# Tuning a nanobody against a cyanobacterial-group single-stranded DNA-binding protein

A glutamine on an exposed helix was the most distinctive residue of this site, with a side chain able both to donate and to accept hydrogen bonds. It belonged to the target, a single-stranded DNA-binding protein from the Cyanobacteriota/Melainabacteria group, and the binder was a nanobody (VHH). All structures and binding effects here were computed rather than measured, and they could be mistaken.

Target sequence: MSSNNQIVLIGRIGNEVNETLRYVNGTAVSEVSLAVNRPGRNRDGERITDWVRCEFWDRQAEVLSQYAQKGGLISVAGALRIDSWEKDGQRRQKVFVRAHHFEFLGARQRHEEAAPAEAAA

Starting nanobody: QVQLQESGGGLVQAGGSLRLSCAASAALSSFDVWGWYRQAPGKERAAAAAANKNGKETAADSVKGRFTISRDNAKNTVYLQMNSLKPEDTAVYYCAAYRVLGRFREYWGQGTQVTVSS

Here is the predicted structure of the unmutated complex.
Amino acid sequence: MSSNNQIVLIGRIGNEVNETLRYVNGTAVSEVSLAVNRPGRNRDGERITDWVRCEFWDRQAEVLSQYAQKGGLISVAGALRIDSWEKDGQRRQKVFVRAHHFEFLGARQRHEEAAPAEAAA
Amino acid sequence: QVQLQESGGGLVQAGGSLRLSCAASAALSSFDVWGWYRQAPGKERAAAAAANKNGKETAADSVKGRFTISRDNAKNTVYLQMNSLKPEDTAVYYCAAYRVLGRFREYWGQGTQVTVSS
């Protein structure tokens, strides 16, 4: 049975994405550490920011490694992934969004939209 | 309406060199990132090299040090210089260009065959 697993976030890039670029079997992989603000404030009146790991693959990973800048506003869509393992009797987890889409926001110029792109042949 | 067309593929002996060209129908300055990819028979497409406007280059581990991406803005052409070619470099090579601001848009060429004989 398939299940619905969809995450959509808007936030600001908090890392040097180019420094995360690596290749797995010829496929590029990169990471964005995304700062996502919660509505409201905590008991001390401070803003609450969730730092979300977003993992991009293939052409999107390369493009982000080339184009993304700290502080850039970006929309990310993907699926929630939780990798779990045990080490020395302790459970360890990595929570991240396996992204399949991004869009840079906050820019003042927009080009005409092209038809939706397909994966390369 | 953006079109990309690769050329320069062919048969080459192992250890040889080949330069691929990718002519774009739009000014290269209208793109943010350019990439080269390859697909060997029966394999998934793999990255080869990528570059941006500022001259930053990346290359997949399997081709690092051997393949170099460059461009000529006056000719609207992106190049892939391939040196020290090996039989495992045999593949169809694809050029891609990307516009990133706003909606992510990707444009692809039709591919050019590179065959490296042992």

Numbering runs sequentially along each chain and follows no antibody scheme. In the starting model, the binder's CDR2 gathered around that glutamine, Q66. CDR3 covered the target's V63, Y67, F102 and F104 and formed a salt bridge with its R59, while framework residues met the target's Y23, G26 and E62. Every substitution was made in the binder, on the current lead, meaning the best design up to that point.

## 1. D32→F and G102→R

D32 in CDR1 rested against target Y67, and G102 in CDR3 only grazed target E103 and F104. The predicted consequence of D32→F with G102→R was much worse binding. The mutant had no reliable docked arrangement, so there were no new contacts to inspect. Both substitutions added bulk, but neither could be singled out.

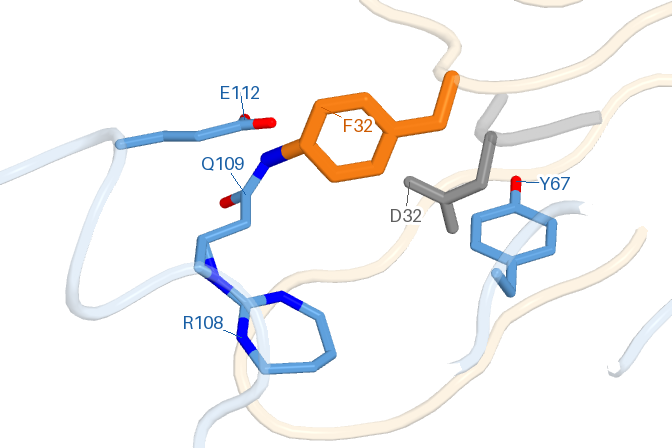
D32→F near target Y67 and Q109, with the old side chain gray, the new one orange and target residues blue, as in the other close-ups. The close-ups each come from a single predicted structure, whose polar contacts are dashed; some don't hold up in repeat predictions, and the text doesn't count them.

## 2. Y98→Q and R105→L

Both positions were in CDR3, where Y98 lay against target R59 and V63 and R105 brushed target E112. Per the model, Y98→Q with R105→L probably lowered affinity sharply, and no convincing complex emerged. Losing the ring was the likelier cause, since a flexible, polar glutamine offers little flat surface to a valine or an arginine.

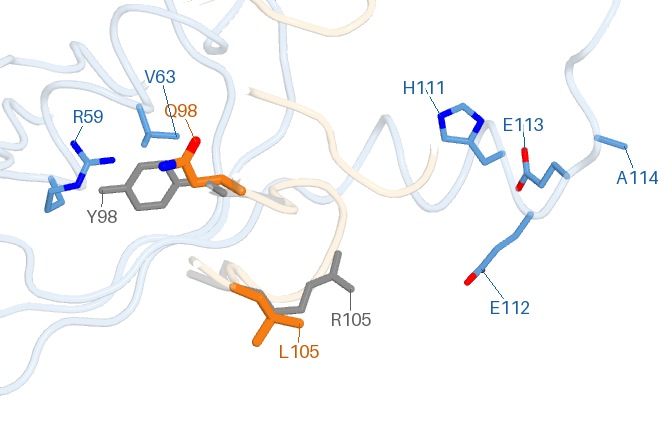
Y98→Q and R105→L with target R59, V63 and E112.

## 3. T58→L and E106→D

T58 in CDR2 touched target L21 and hydrogen-bonded to Q66, while E106 in CDR3 made the salt bridge to target R59. The T58→L, E106→D mutant performed far worse than the current lead in the prediction and could not be placed with confidence. Leucine has no hydroxyl, and aspartate keeps the charge but shortens its reach, so either polar link may have suffered.

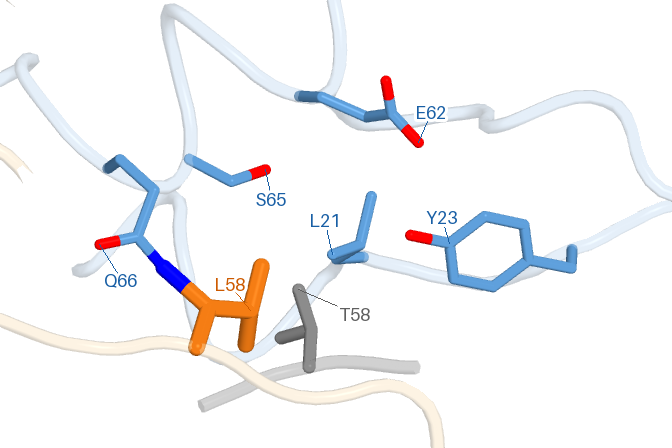
T58→L beside target L21, Y23 and Q66.

## 4. N52→F and R105→H

N52 in CDR2 nestled against target Q66, hydrogen-bonding to both its side chain and its backbone, whereas R105 hardly reached target E112. In simulations, the N52→F, R105→H mutant was predicted to bind far less favorably than the current lead, with no dependable pose. I suspected position 52, because a phenyl ring cannot reproduce an amide's hydrogen bonds.

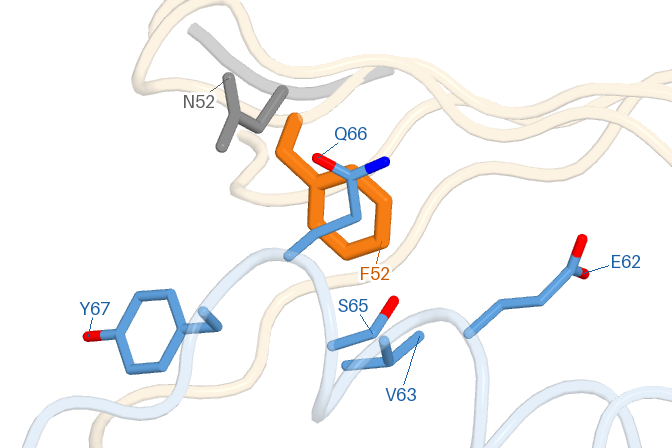
N52→F near target Q66 and Y67, overlaid on the earlier design's pose.

## 5. L101→F and E106→Y

L101 in CDR3 skimmed target Y67, and E106 paired with target R59. With L101→F and E106→Y in place, the target was predicted to be engaged much more poorly than by the current lead. The docking was too uncertain to interpret, though removing the charge opposite R59 was a plausible cost.

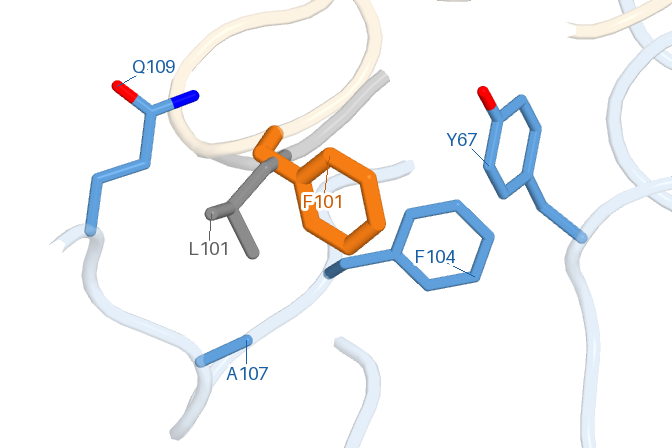
L101→F near target Y67 and F104.

## 6. D32→G and G102→Y

D32 leaned on target Y67, and G102 sat at the fringe of target E103 and F104. The binder was altered by D32→G and G102→Y, and its modelled grip was greatly loosened, leaving no trustworthy pose. Glycine permits backbone shapes that other residues resist, so both adding one and removing one could have disturbed the loops.

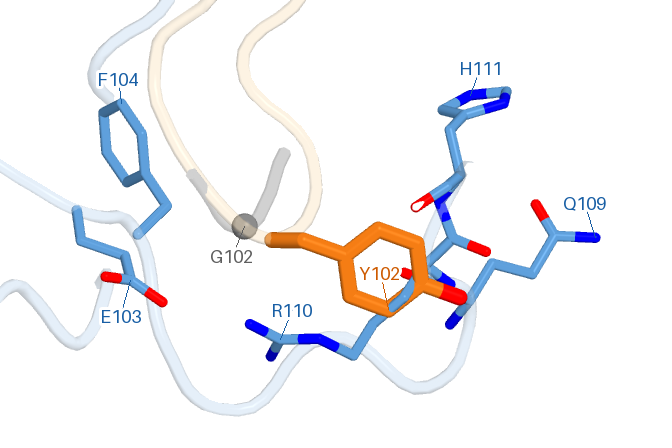
G102→Y near target E103 and F104, overlaid on the earlier design's pose.

## 7. R103→N and R105→H

These CDR3 arginines made only glancing contact, R103 with target E103 and R105 with target E112. For R103→N with R105→H, the computed result was a steep decline in binding and no settled complex. Such faint contacts did not explain it, although the loss of positive charge near target glutamates may have contributed.

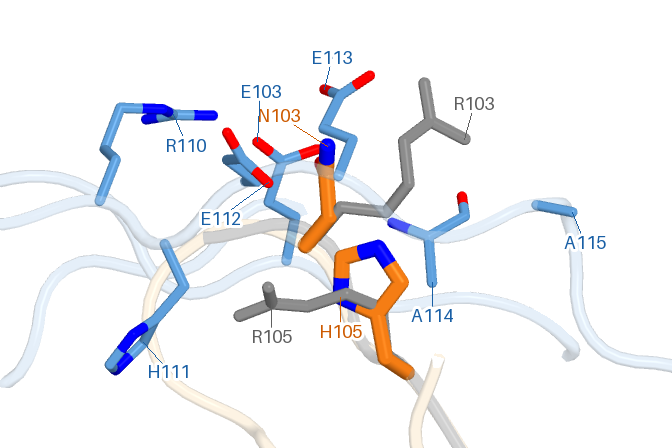
R103→N and R105→H near target E103 and E112, overlaid on the earlier design's pose.

## 8. V100→Y and E106→V

V100 in CDR3 was tucked among target V63, Y67, F102 and F104, and E106 held target R59. According to the model, V100→Y with E106→V probably cut affinity severely, and the binding mode was left unresolved. Tyrosine may have overfilled the hydrophobic patch, while valine could not keep the salt bridge.

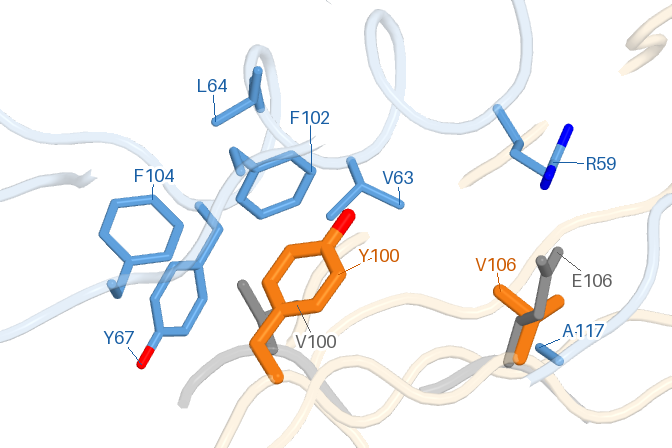
V100→Y and E106→V with target R59, V63, Y67, F102 and F104, overlaid on the earlier design's pose.

## 9. D32→N and N52→R

D32 contacted target Y67, and N52 was hydrogen-bonded to target Q66. The D32→N, N52→R mutant was predicted to perform far below the current lead, again without a credible pose. Arginine can donate hydrogen bonds but was probably too long to stand in for asparagine. Still, the lost charge at position 32 could not be ruled out.

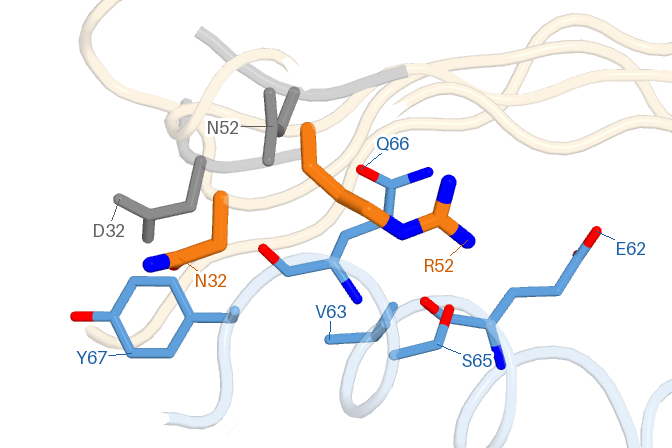
N52→R and D32→N near target Q66 and Y67, overlaid on the earlier design's pose.

## 10. N54→E and K56→R

In CDR2, N54 had no lasting contact with the target, and K56 lay along target N18 and Q66. In simulations, the N54→E, K56→R mutant was predicted to bind more favorably, and it became the current lead.

E54 also stayed clear of the target. R56 packed on N18 but not Q66, and binder Y37 lost its packing against target E62. These contacts did not account for the gain. Arginine's broad guanidinium group may have suited the polar surface around N18, but the two substitutions were not separated.

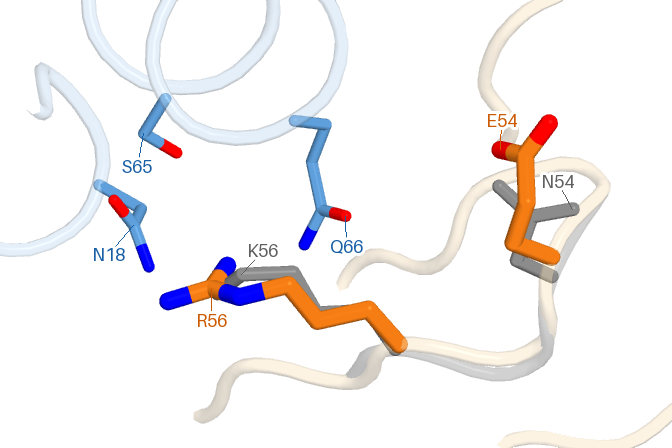
K56→R and N54→E with target N18, S65 and Q66.

## 11. A59→G and R103→K

A59 in CDR2 just reached target Y23, and R103 just reached target E103. With A59→G and R103→K in place, predicted engagement was about as good as the current lead's, and neither was kept.

Both new residues remained marginal contacts, and binder R56 gained a backbone hydrogen bond to target Q66. Lysine preserved the positive charge at position 103, which may be why this mutant was tolerated when the one containing asparagine was not.

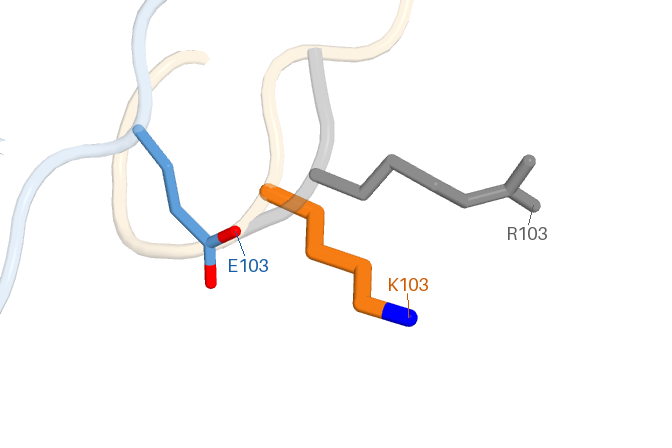
R103→K beside target E103.

## 12. Y98→I and F104→L

Binder Y98 covered target R59 and V63, and binder F104, also in CDR3, packed against target V63 and F102. After Y98→I and F104→L, the modelled grip was far weaker and no pose was reliable. Two aromatic rings had been removed from around V63 at once, and this mutant alone could not show which mattered.

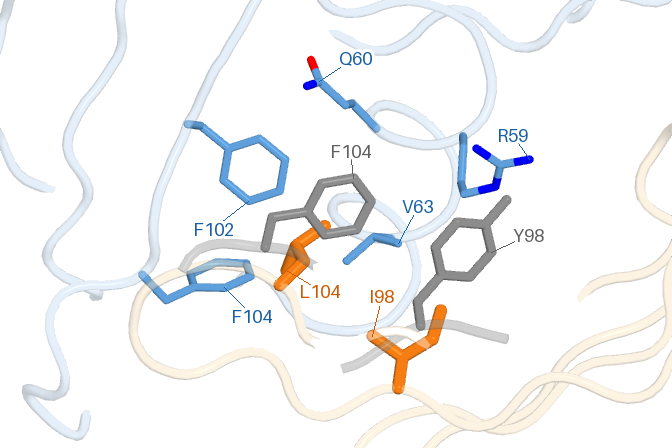
Binder F104→L and Y98→I with target R59, V63 and F102.

## 13. R56→K and T58→Y

R56 rested on target N18, while T58 touched target L21 and hydrogen-bonded to Q66. The predicted effect of R56→K with T58→Y was a large drop in binding, with no well-defined complex. The starting design had docked with lysine at 56, which pointed to tyrosine at 58. Like leucine earlier, it may have been too big for the space beside Q66.

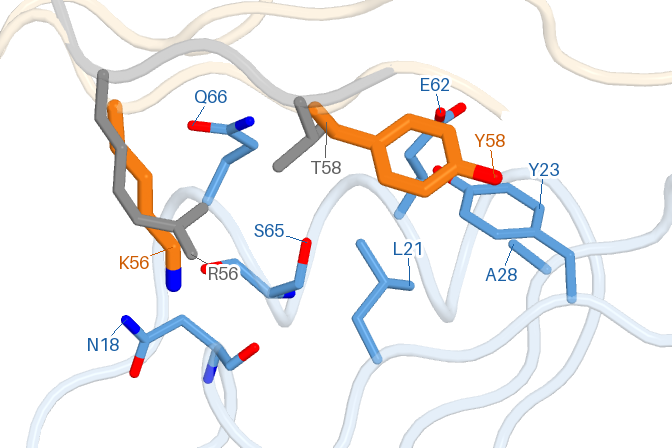
R56→K and T58→Y near target N18, L21, Y23 and Q66, overlaid on the earlier design's pose.

## 14. A51→S and F104→L

A51 in CDR2 made only faint contact with target Q66, and binder F104 sat on target V63 and F102. Per the model, A51→S with F104→L probably raised affinity, and both were carried into the current lead.

S51 stayed peripheral, and L104 kept the contacts with V63 and F102. Binder L101 now packed on target F104 and binder W108 on target R59, while V100 lost touch with target F102. The smaller leucine may have let CDR3 settle differently, though serine could share the credit. Since leucine was acceptable here, Y98→I became the likelier problem in mutant 12.

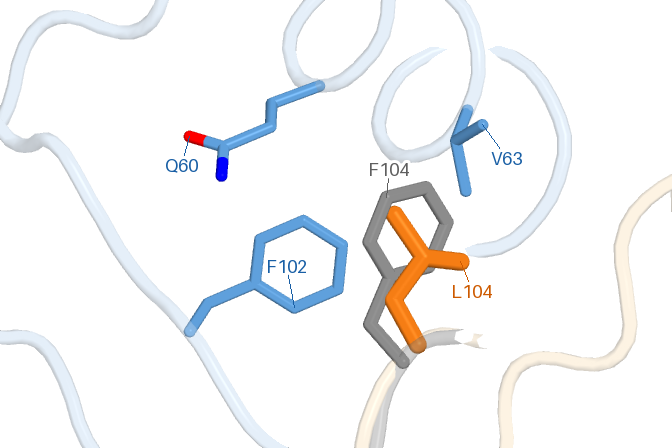
Binder F104→L with target Q60, V63 and F102.

## 15. S51→Y and G102→M

S51 lightly touched target Q66, and G102 by now formed a backbone-to-backbone hydrogen bond with target F104. In the prediction, the S51→Y, G102→M mutant did far worse than the current lead.

Y51 still only grazed Q66, and M102 kept the hydrogen bond while adding contact with target L105. The contacts therefore did not explain the loss. Crowding within the binder at 51, or strain from replacing glycine, were both possible.

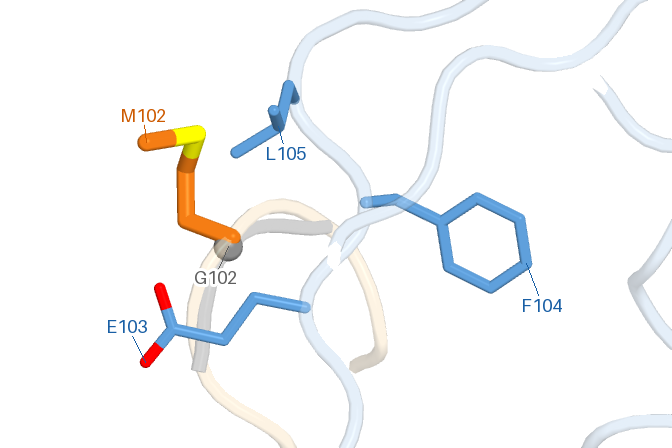
G102→M beside target E103, F104 and L105.

## 16. D32→S and Y98→F

D32 lay against target Y67, and Y98 in this lead packed on target V63. From simulations of the complex, the D32→S, Y98→F mutant was expected to bind less favorably than the current lead.

S32 still met Y67, and F98 touched both R59 and V63, but the binder shifted. V100 left target V63, and L101's packing and G102's backbone bond with target F104 both disappeared. The tyrosine hydroxyl or the aspartate may have helped hold CDR3 in register.

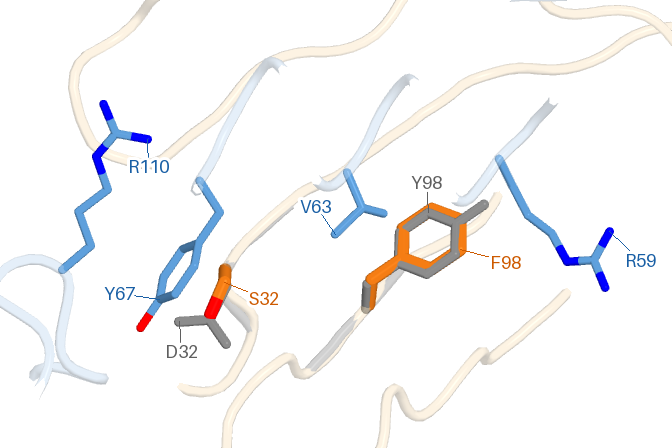
Y98→F and D32→S with target R59, V63 and Y67, with the old binder overlaid on the new pose.

## 17. E57→L and T58→S

In CDR2, E57 scarcely contacted target Q66, while T58 hydrogen-bonded to it and packed on target L21. With E57→L and T58→S in place, the target was predicted to be engaged better, and this mutant became the current lead.

L57 remained at the margin. S58 gave up L21 but kept the bond to Q66, and binder R56 gained a backbone hydrogen bond to Q66. A small hydroxyl thus seemed to matter more at 58 than hydrophobic bulk, consistent with the leucine and tyrosine mutants. Removing the charge at 57 may also have helped.

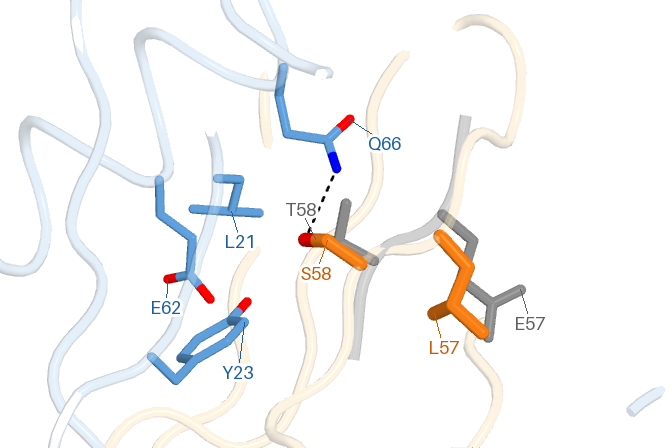
T58→S and E57→L near target L21, E62 and Q66, with the old binder overlaid on the new pose.

## 18. Y98→H and G102→K

Y98 packed on target R59 and V63, and G102 made its backbone bond to target F104. The binder was altered by Y98→H and G102→K, and its computed grip was loosened relative to the current lead.

H98 retained V63 but not R59, and K102 kept the backbone bond. Binder V33, S58 and R103 gained contacts with target V63, E62 and E103, respectively. However, Y37 lost its hydrogen bond to target E62, N52 lost a backbone bond to Q66, and L101 came off target F104. Histidine may have been too small to span R59 and V63, though lysine could also have disturbed the loop.

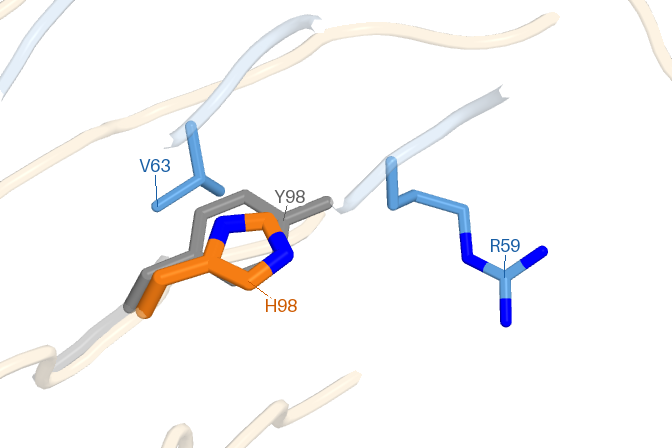
Y98→H with target R59 and V63.

## The final design and what this target wants

The best design overall was mutant 17, carrying A51→S, N54→E, K56→R, E57→L, T58→S and F104→L. It was predicted to bind far better than the start, with a confidently modelled interface.

Final nanobody: QVQLQESGGGLVQAGGSLRLSCAASAALSSFDVWGWYRQAPGKERAAAAASNKEGRLSAADSVKGRFTISRDNAKNTVYLQMNSLKPEDTAVYYCAAYRVLGRLREYWGQGTQVTVSS

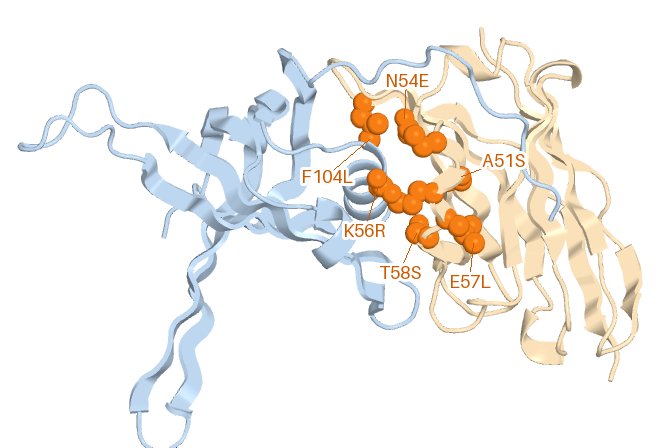
The whole final complex, with the target pale blue, the binder pale orange and side chains differing from the start shown as orange spheres.

Around target Q66, the predictions favored compact hydrogen-bonding side chains, namely the amide of binder N52 and the hydroxyl of S58. Next to them, R56 lay on target N18 and bonded to the backbone of S65. Framework Y37 hydrogen-bonded to target E62, and A46, A47 and A60 fitted against target Y23 and G26, though none of these framework positions was varied.

On the hydrophobic patch of target V63, Y67, F102 and F104, the predictions favored aliphatic residues at binder positions 100, 101 and 104, with glycine at 102 pairing with the target backbone. Target R59 was best served by tyrosine at 98 and glutamate at 106, and target Y67 by retaining binder D32.

The predictions argued against bulky residues at 51, 52, 58 and 100, against replacing D32, Y98, G102 or E106, and against stripping the positive charge from 103 and 105. Because every mutant carried a pair of substitutions, these position-by-position preferences remain inferences.